# Designing a minibinder against a sirohydrochlorin cobaltochelatase

A phenylalanine projects from a helix of the sirohydrochlorin cobaltochelatase of Candidatus Manganitrophaceae bacterium, flanked by lysines, histidines and small alanines. This patch is the site for an 89-residue helical minibinder. All structures and binding changes described here are a computational model's predictions, not experimental observations.

Target sequence, possibly one domain of the protein: MTADKNALQNKDMTNALKSSNIIIVLAMHGTPPKDFPKTEHKELFEIRAALKHATNPSKALKARHDFLDKKMRLWPRTEKNDPFHFGSMALGHQLEKQSRFKVIVGFNEFCDPDLDKAIREAVGLADKKVLVTTPMMTRGGSHSKGDIPSAIAGVKKDFPKTDIIYAWPFPTSEIAGFLSAQIQVFL

Starting binder: SLSELLKENPELKKKHDKMVSKLDKFEAELKREARELGEGASARARRRLKRKAKKRARKAARKISRELGDDDESDALDYLLSIVDFILS

Co-folded model of the target and the binder:
């Protein structure tokens, strides 16, 4: 392959990425890694349970929560300790392949990047538009109705010129169509 | 501190202490069952105990979430499953 041919191919790929100015954020729930230190995991859970019903927690308690939360989010992931993480990344890869837009996977809990970080990274790479989606197909879930919209609203405040769209909910008929097609494969 | 928050909120403290007791009881019972199974137990026997323990974890998570007034049991379940994986790894 000549140098001119390689340069032309690289230019075409660069132009395709430039004209593909939409970034997708795939919002996943996340899971704790199975090998996280047990004492610290217990402490994190106990603090979170108390904080869910508290109105004025001390700065020190919040700082301890944030330290443990960050430690868990940055904990190295392997197929063994967090298979859900790798399933999430695989789904993100397939979504990128099939949509032809760059996909950033973000996690609501337990994993890095969190949703705020993922959406901000997407805004930094997007020209005009960021689409946030989730595999949570059914309506009524607190994470789809609360956590994801809250993260979007927080980023929109700082980047009002970027069009950040929550591509949810799914039409029920489309969900049924998807599941029906899968069932046909197994008949 | 967590102790100070709970002291200022007696109703929350009561529910929180109950939750911690259930977590501790779950862990102690599973440790006991794992010891009774022994290190020489077959992989199949360990997998069977692990499957039963996960089933108990789901039931316990639902009860804890109900007691706390939470609609979402996922945090309790994730922690209880981490106990199962730790003890029966």
């Amino acid at each position: 392959m000549t140098a001119d041919k390689n340069a032309l191919q690289n230019k075409d790929m660069t132009n395709a990425l430039k004209s593909s100015n939409i970034i997708i954020v795939l919002a996943m729930h996340g899971t704790p890694p199975k090998d996280f230190p047990k004492t610290e995991h217990k402490e994190l859970f106990e603090i979170r349970a108390a904080l869910k019903h508290a109105t004025n927690p001390s700065k020190a308690l919040k700082a301890r929560h944030d330290f443990l939360d960050k430690k868990m989010r940055l904990w190295p992931r392997t197929e063994k300790n967090d298979p859900f993480h790798f399933g999430s990344m695989a789904l993100g890869h397939q979504l990128e392949k099939q949509s032809r837009f760059k996909v950033i996977v973000g996690f609501n809990e337990f994993c890095d990047p969190d949703l705020d970080k993922a959406i901000r990274e997407a805004v930094g790479l997007a020209d005009k538009k960021v689409l946030v989606t989730t595999p949570m197909m059914t309506r009524g879930g607190s994470h789809s109705k609360g956590d994801i919209p809250s993260a979007i609203a927080g980023v929109k405040k700082d980047f009002p010129k970027t069009d950040i769209i929550y591509a949810w909910p799914f039409p029920t008929s489309e969900i049924a169509g998807f599941l029906s097609a899968q069932i046909q494969v197994f008949l | 501190s967590l102790s100070e928050l709970l002291k200022e909120n007696p109703e929350l403290k009561k529910k929180h202490d109950k939750m911690v007791s259930k977590l501790d009881k779950f862990e102690a019972e599973l440790k006991r069952e794992a010891r009774e199974l022994g290190e020489g137990a077959s992989a199949r026997a360990r997998r069977r105990l692990k499957r039963k323990a996960k089933k108990r974890a789901r039931k316990a998570a639902r009860k804890i979430s109900r007691e706390l007034g939470d609609d979402d049991e996922s945090d309790a379940l994730d922690y209880l499953l981490s106990i199962v994986d730790f003890i029966l790894s």

The binder's second and fourth helices meet around that phenylalanine, Phe45, with binder Met19, Leu23, Asp75, Ala76 and Tyr79 all touching it. Each variant is compared with the parent, meaning the best design up to that point.

## D24E/F86A

Binder Asp24 forms a salt bridge with target Lys42, and binder Phe86 rests against target Lys38. The variant is level with the parent by the score and is not kept. Glu24 only grazes Lys42, and Ala86 has no lasting contact, which suggests that neither original interaction is essential.

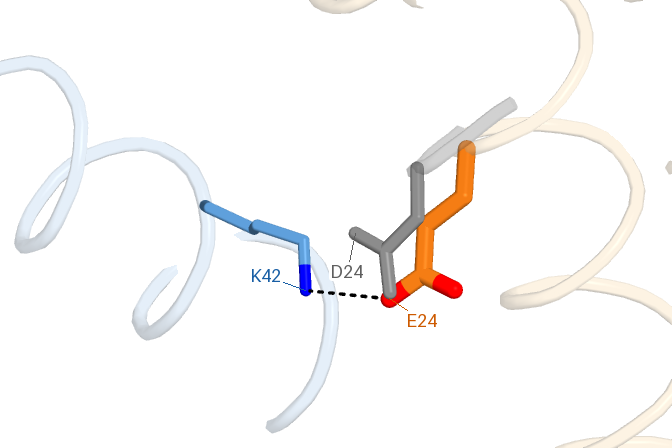
D24E beside target Lys42, with the old side chain gray, the new one orange and target residues blue, as in every close-up. Throughout, dashed lines are the polar contacts of just the one model drawn; the text follows the consensus of the predictions, so the two can differ.

## S1G/M19F

Binder Ser1 brushes target Ser58 and Leu61, while Met19 lies across target Phe45, Glu46 and Ala49. This variant is expected to be a far weaker binder, and the model cannot place it with confidence. Without a reliable structure the cause is uncertain. Position 19 is the likelier culprit, since a rigid ring may not fit where a flexible methionine does.

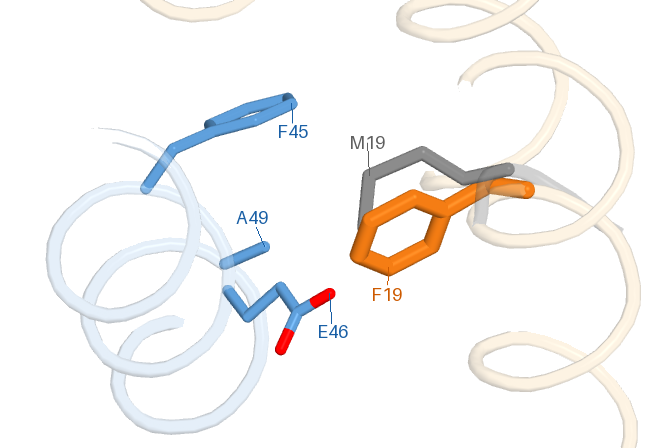
M19F with target Phe45, Glu46 and Ala49.

## L5S

Leu5, in the binder's first helix, covers target Ala50, Ala54 and Leu61. The serine variant underperforms in silico. Ser5 only skims target Ser58 and Leu61, and although binder Leu2 moves onto Leu61, binder Ser82 loses its hydrogen bond to target His41. A small polar side chain probably leaves this hydrophobic patch poorly covered.

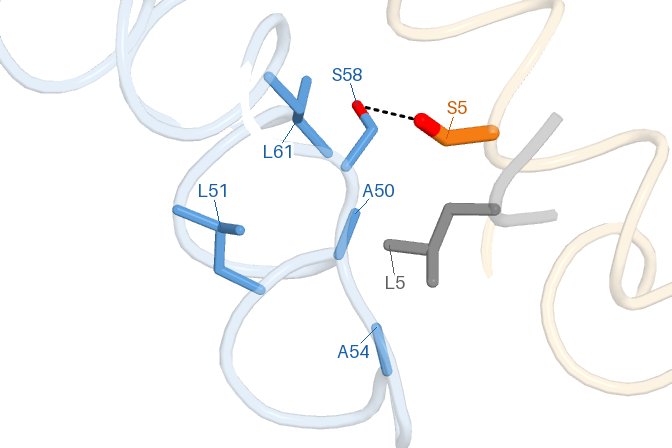
L5S with target Ala50, Leu51, Ala54, Ser58 and Leu61.

## S74Y

Binder Ser74, in the fourth helix, is in faint contact with target His29 and His143. Tyrosine leaves predicted binding essentially unchanged, so the parent stays. The ring settles against His29, but the bond from binder Ser82 to target His41 disappears. There seems to be room for bulk here, with no net reward.

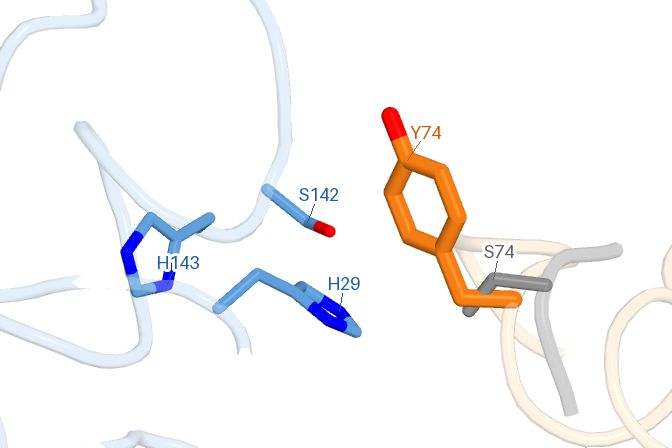
S74Y with target His29, Ser142 and His143.

## L68M

Leu68, in the binder's third helix, hydrogen-bonds to target His53 through its backbone. The methionine variant is superior by the score and becomes the parent. Met68 keeps that bond and also reaches target Ala49, while binder Leu2 picks up target Ile47. The longer, unbranched chain plausibly covers a small nonpolar surface that leucine misses.

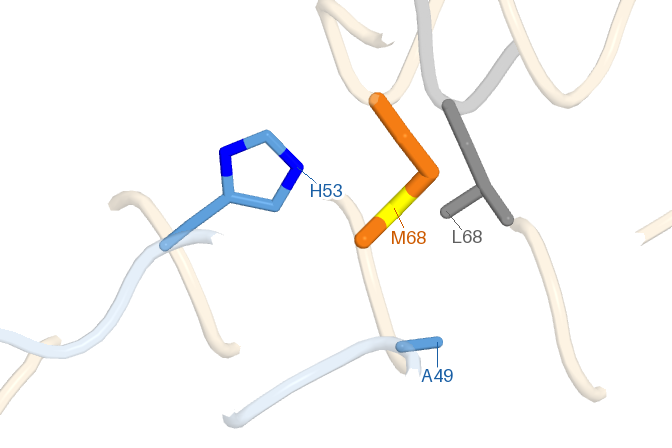
L68M with target Ala49 and His53.

## D78F

In the current parent, binder Asp78 touches target Phe110 and sits near the like charge of target Glu109. With phenylalanine, the design is expected to be a stronger binder, and the mutation is carried forward.

Phe78 contacts target Thr31, Pro32 and Phe110. Binder Ser82 also gains a contact with target Lys38, which loses its salt bridge to binder Glu27. Proline and phenylalanine are good partners for an aromatic ring, so the gain likely combines better nonpolar packing with relief from charge repulsion.

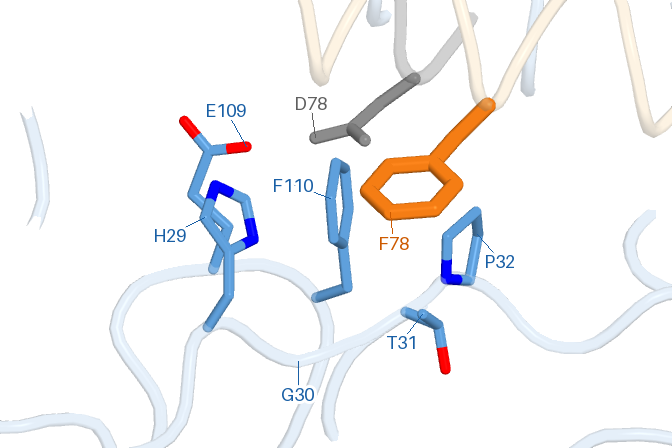
D78F with target His29, Gly30, Thr31, Pro32, Glu109 and Phe110.

## L23A/K54E

Binder Leu23 leans on target Phe45, whereas binder Lys54, in the third helix, makes no consistent contact with the target. The pair outperforms the parent in silico, and both mutations are kept.

Ala23 hardly reaches Phe45, and Glu54 remains off the interface. Binder Asp75 also comes away from Phe45, and binder Ser82 from target Lys38. These contacts do not explain the gain, and neither mutation can be credited alone.

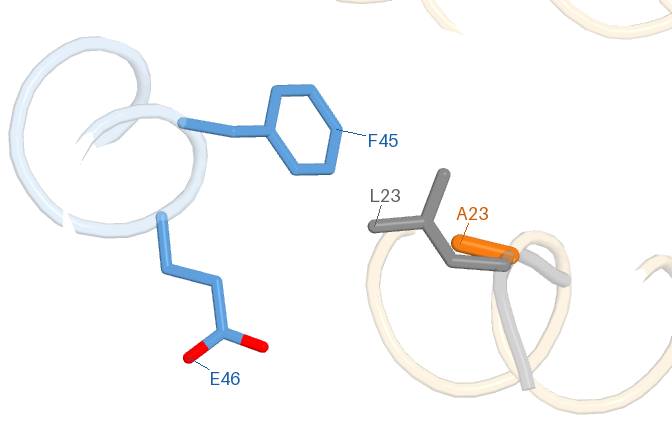
L23A with target Phe45 and Glu46.

## L2F/H16R

Binder Leu2 now touches target Glu46. Binder His16 hydrogen-bonds to the backbone of Glu46 and lies against that residue and target Ala49 and Ala50. By the score, the variant is greatly inferior.

Phe2 spreads over target Glu46, Ile47 and Leu61, and Arg16 forms a salt bridge with Glu46. However, the backbone bond and both alanine contacts at position 16 are gone, and binder Leu5 leaves target Ala54. A new ion pair may be a poor substitute for histidine's close fit, though Phe2 could share the blame.

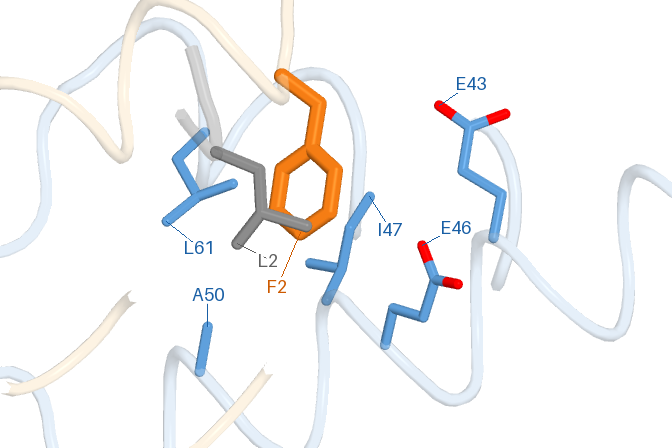
L2F with target Glu43, Glu46, Ile47, Ala50 and Leu61.

## S1D/Y79A

Binder Ser1 has only glancing contact with target Ser58 and Leu61, while Tyr79 lies against target His41, Lys42 and Phe45. The variant underperforms badly in silico and yields no trustworthy bound structure. Removing a large ring from the middle of the interface is the more plausible cause, although the new charge at position 1 is not tested separately.

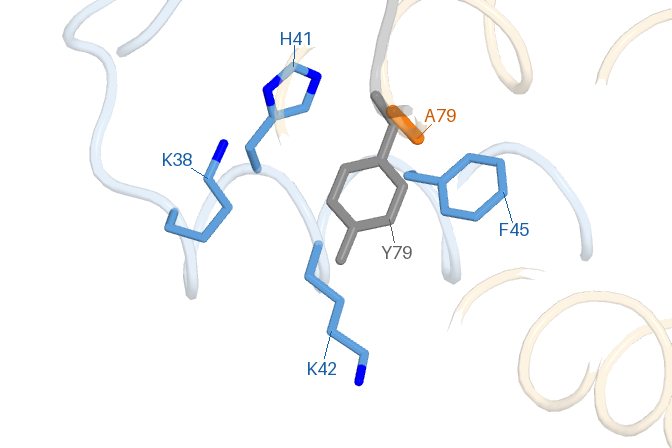
Y79A laid onto the parent's pose, with target Lys38, His41, Lys42 and Phe45.

## D24I/Y79F

These mutations replace binder Asp24, the partner of target Lys42, and Tyr79, the ring against target His41, Lys42 and Phe45. The variant is expected to bind about as well as the parent, which is retained. Ile24 makes no persistent contact, while Phe79 keeps all of tyrosine's neighbors. The ring appears to matter more than its hydroxyl, and the salt bridge again looks dispensable.

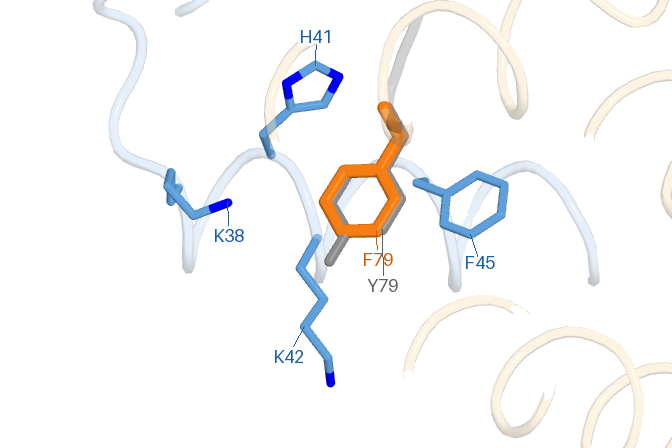
Y79F with target Lys38, His41, Lys42 and Phe45.

## L2Q/D75S

Binder Leu2 touches target Glu46. Binder Asp75 lies along target Arg48 and forms salt bridges with it and Lys52, despite the nearby target Glu109. This design is expected to be a much weaker binder.

Ser75 loses both bridges and only grazes its neighbors, and Gln2 shifts to target Leu61. New contacts from binder Ser1 to target Ser58 and from binder Asp70 to Lys52 do not compensate. Losing the acid between two basic residues is the likeliest explanation, but Gln2 may contribute.

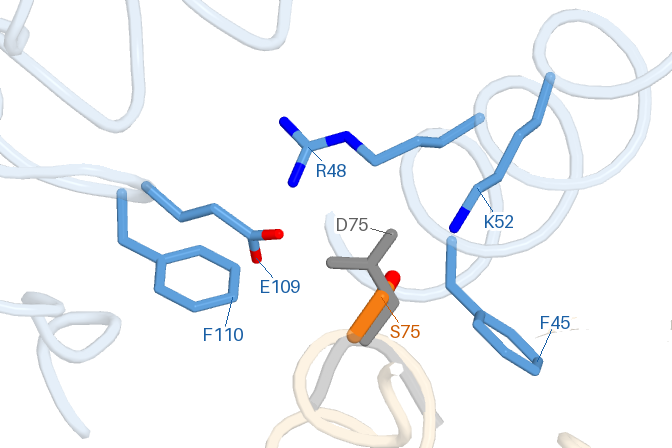
D75S with target Phe45, Arg48, Lys52, Glu109 and Phe110.

## I83L

Binder Ile83, late in the fourth helix, just reaches target Lys38. Leucine performs on a par with it in silico and is not adopted. Leu83 has no regular target contact, as suits a position that seems marginal to the interface.

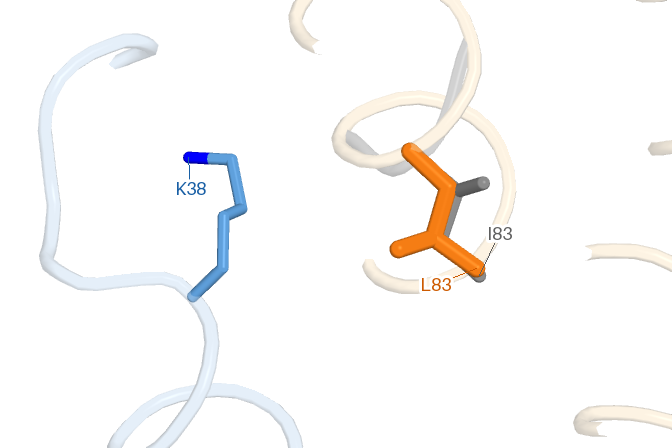
I83L near target Lys38.

## V20F/D70Y

Binder Val20 sits against target Glu46. Asp70, in a binder loop, forms a salt bridge with target Lys52 and a hydrogen bond with target His53. The double mutant is far inferior by the score.

Phe20 touches target Phe45 and Glu46, and Tyr70 lies on target Ala49 and Lys52 without either polar bond. Binder Asp75 regains Phe45, but binder His16, Met19 and Met68 lose their contacts with Ala50, Glu46 and Ala49, respectively. The added bulk may push the helices out of their close fit, on top of the lost polar bonds.

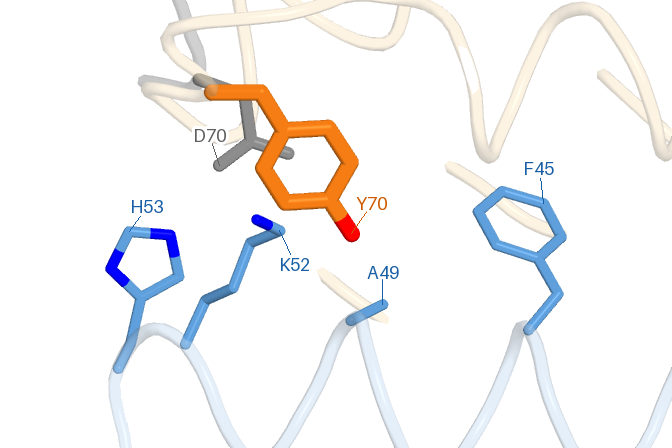
D70Y with target Phe45, Ala49, Lys52 and His53.

## M19F/Y79F

Binder Met19 spans target Phe45, Glu46 and Ala49, and Tyr79 meets Phe45 along with target His41 and Lys42. The variant underperforms the parent by a wide margin in silico.

Phe79 keeps its contacts, but Phe19 holds none steadily. Binder His16 loses its bond to the Glu46 backbone and its contact with target Ala50, and binder Asp70 loses its bond to target His53. Because Y79F is tolerated alongside D24I, and both variants containing M19F fare very poorly, the evidence points to position 19.

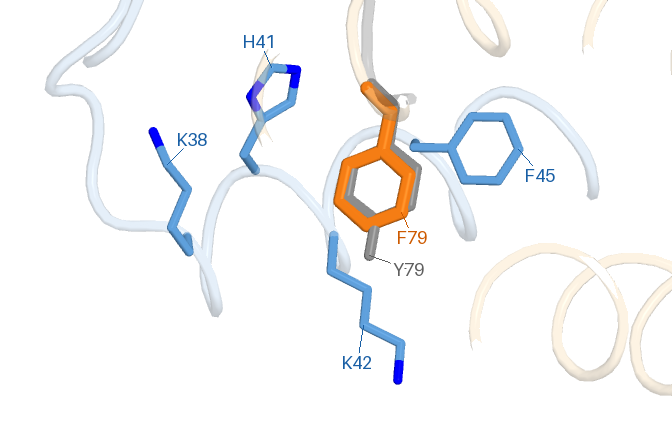
Y79F with target Lys38, His41, Lys42 and Phe45.

## A23V

Binder Ala23 lies at the fringe of target Phe45. Valine makes no appreciable difference to the score, and alanine stays. Val23 and binder Asp75 both come into contact with Phe45, so more packing on this ring does not necessarily improve predicted binding.

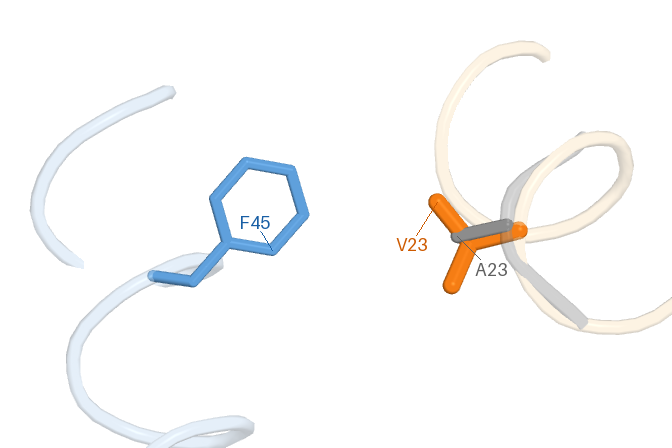
A23V with target Phe45.

## M68D/F86Y

Binder Met68 touches target Ala49 and bonds to target His53 through its backbone, while binder Phe86 rests on target Lys38. The variant is expected to be a weaker binder than the parent.

Tyr86 keeps the Lys38 contact. Asp68 adds a hydrogen bond and packing with His53 but gives up Ala49, and binder His16 and Met19 lose part of their hold on the target helix. Since position 86 tolerates alanine in an earlier variant, the loss of nonpolar coverage at 68 is the more likely cause.

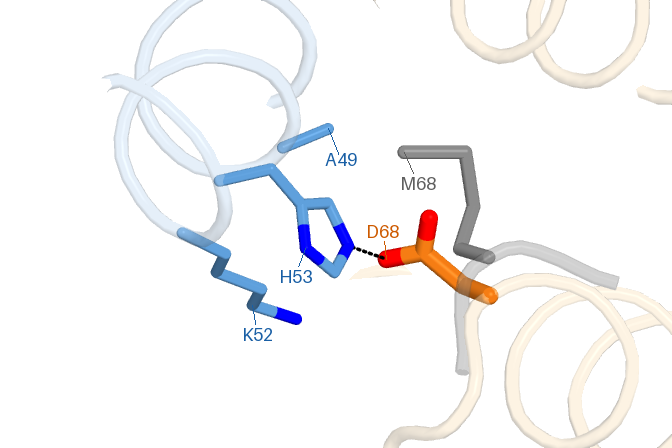
M68D with target Ala49, Lys52 and His53.

## The resulting design

The best design carries L23A/K54E/L68M/D78F. It is expected to be a far stronger binder than the starting design, and its interface is modelled with confidence.

Final binder: SLSELLKENPELKKKHDKMVSKADKFEAELKREARELGEGASARARRRLKRKAEKRARKAARKISREMGDDDESDALFYLLSIVDFILS

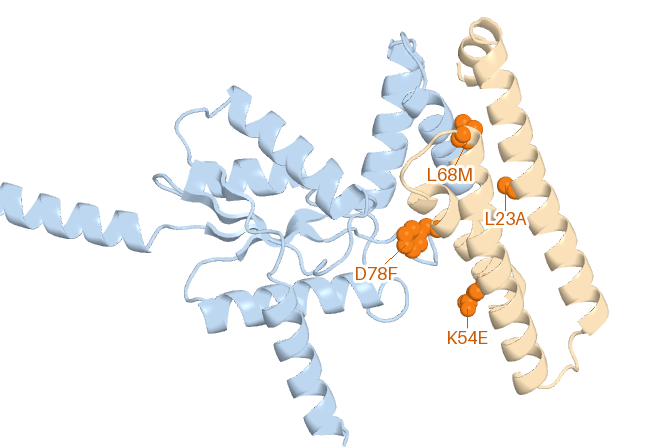
The final complex, with the target pale blue, the binder pale orange and the side chains that differ from the start as orange spheres.

## What this target wants

The predictions favor close nonpolar coverage of the target helix around Phe45 and of the neighboring loops. Single mutations give the clearest support for binder Leu5 against target Ala54 and Leu61, Met68 against Ala49, and Phe78 against Thr31, Pro32 and Phe110.

Paired mutations suggest, less directly, keeping a flexible methionine at binder position 19, histidine at 16 and a tyrosine or phenylalanine ring at 79. They also favor the binder's acids at 70, facing target Lys52 and His53, and at 75, facing target Arg48 and Lys52. Binder positions 24, 74, 83 and 86 look permissive, and alanine and valine serve equally at 23.

The predictions argue against a small polar residue at binder position 5, a ring at 19 and probably an acid at 68 or 78, and they counsel caution with added bulk at 2, 20 and 70. An extra contact is a poor trade when it loosens the fit of binder His16 and Met19 along the target helix.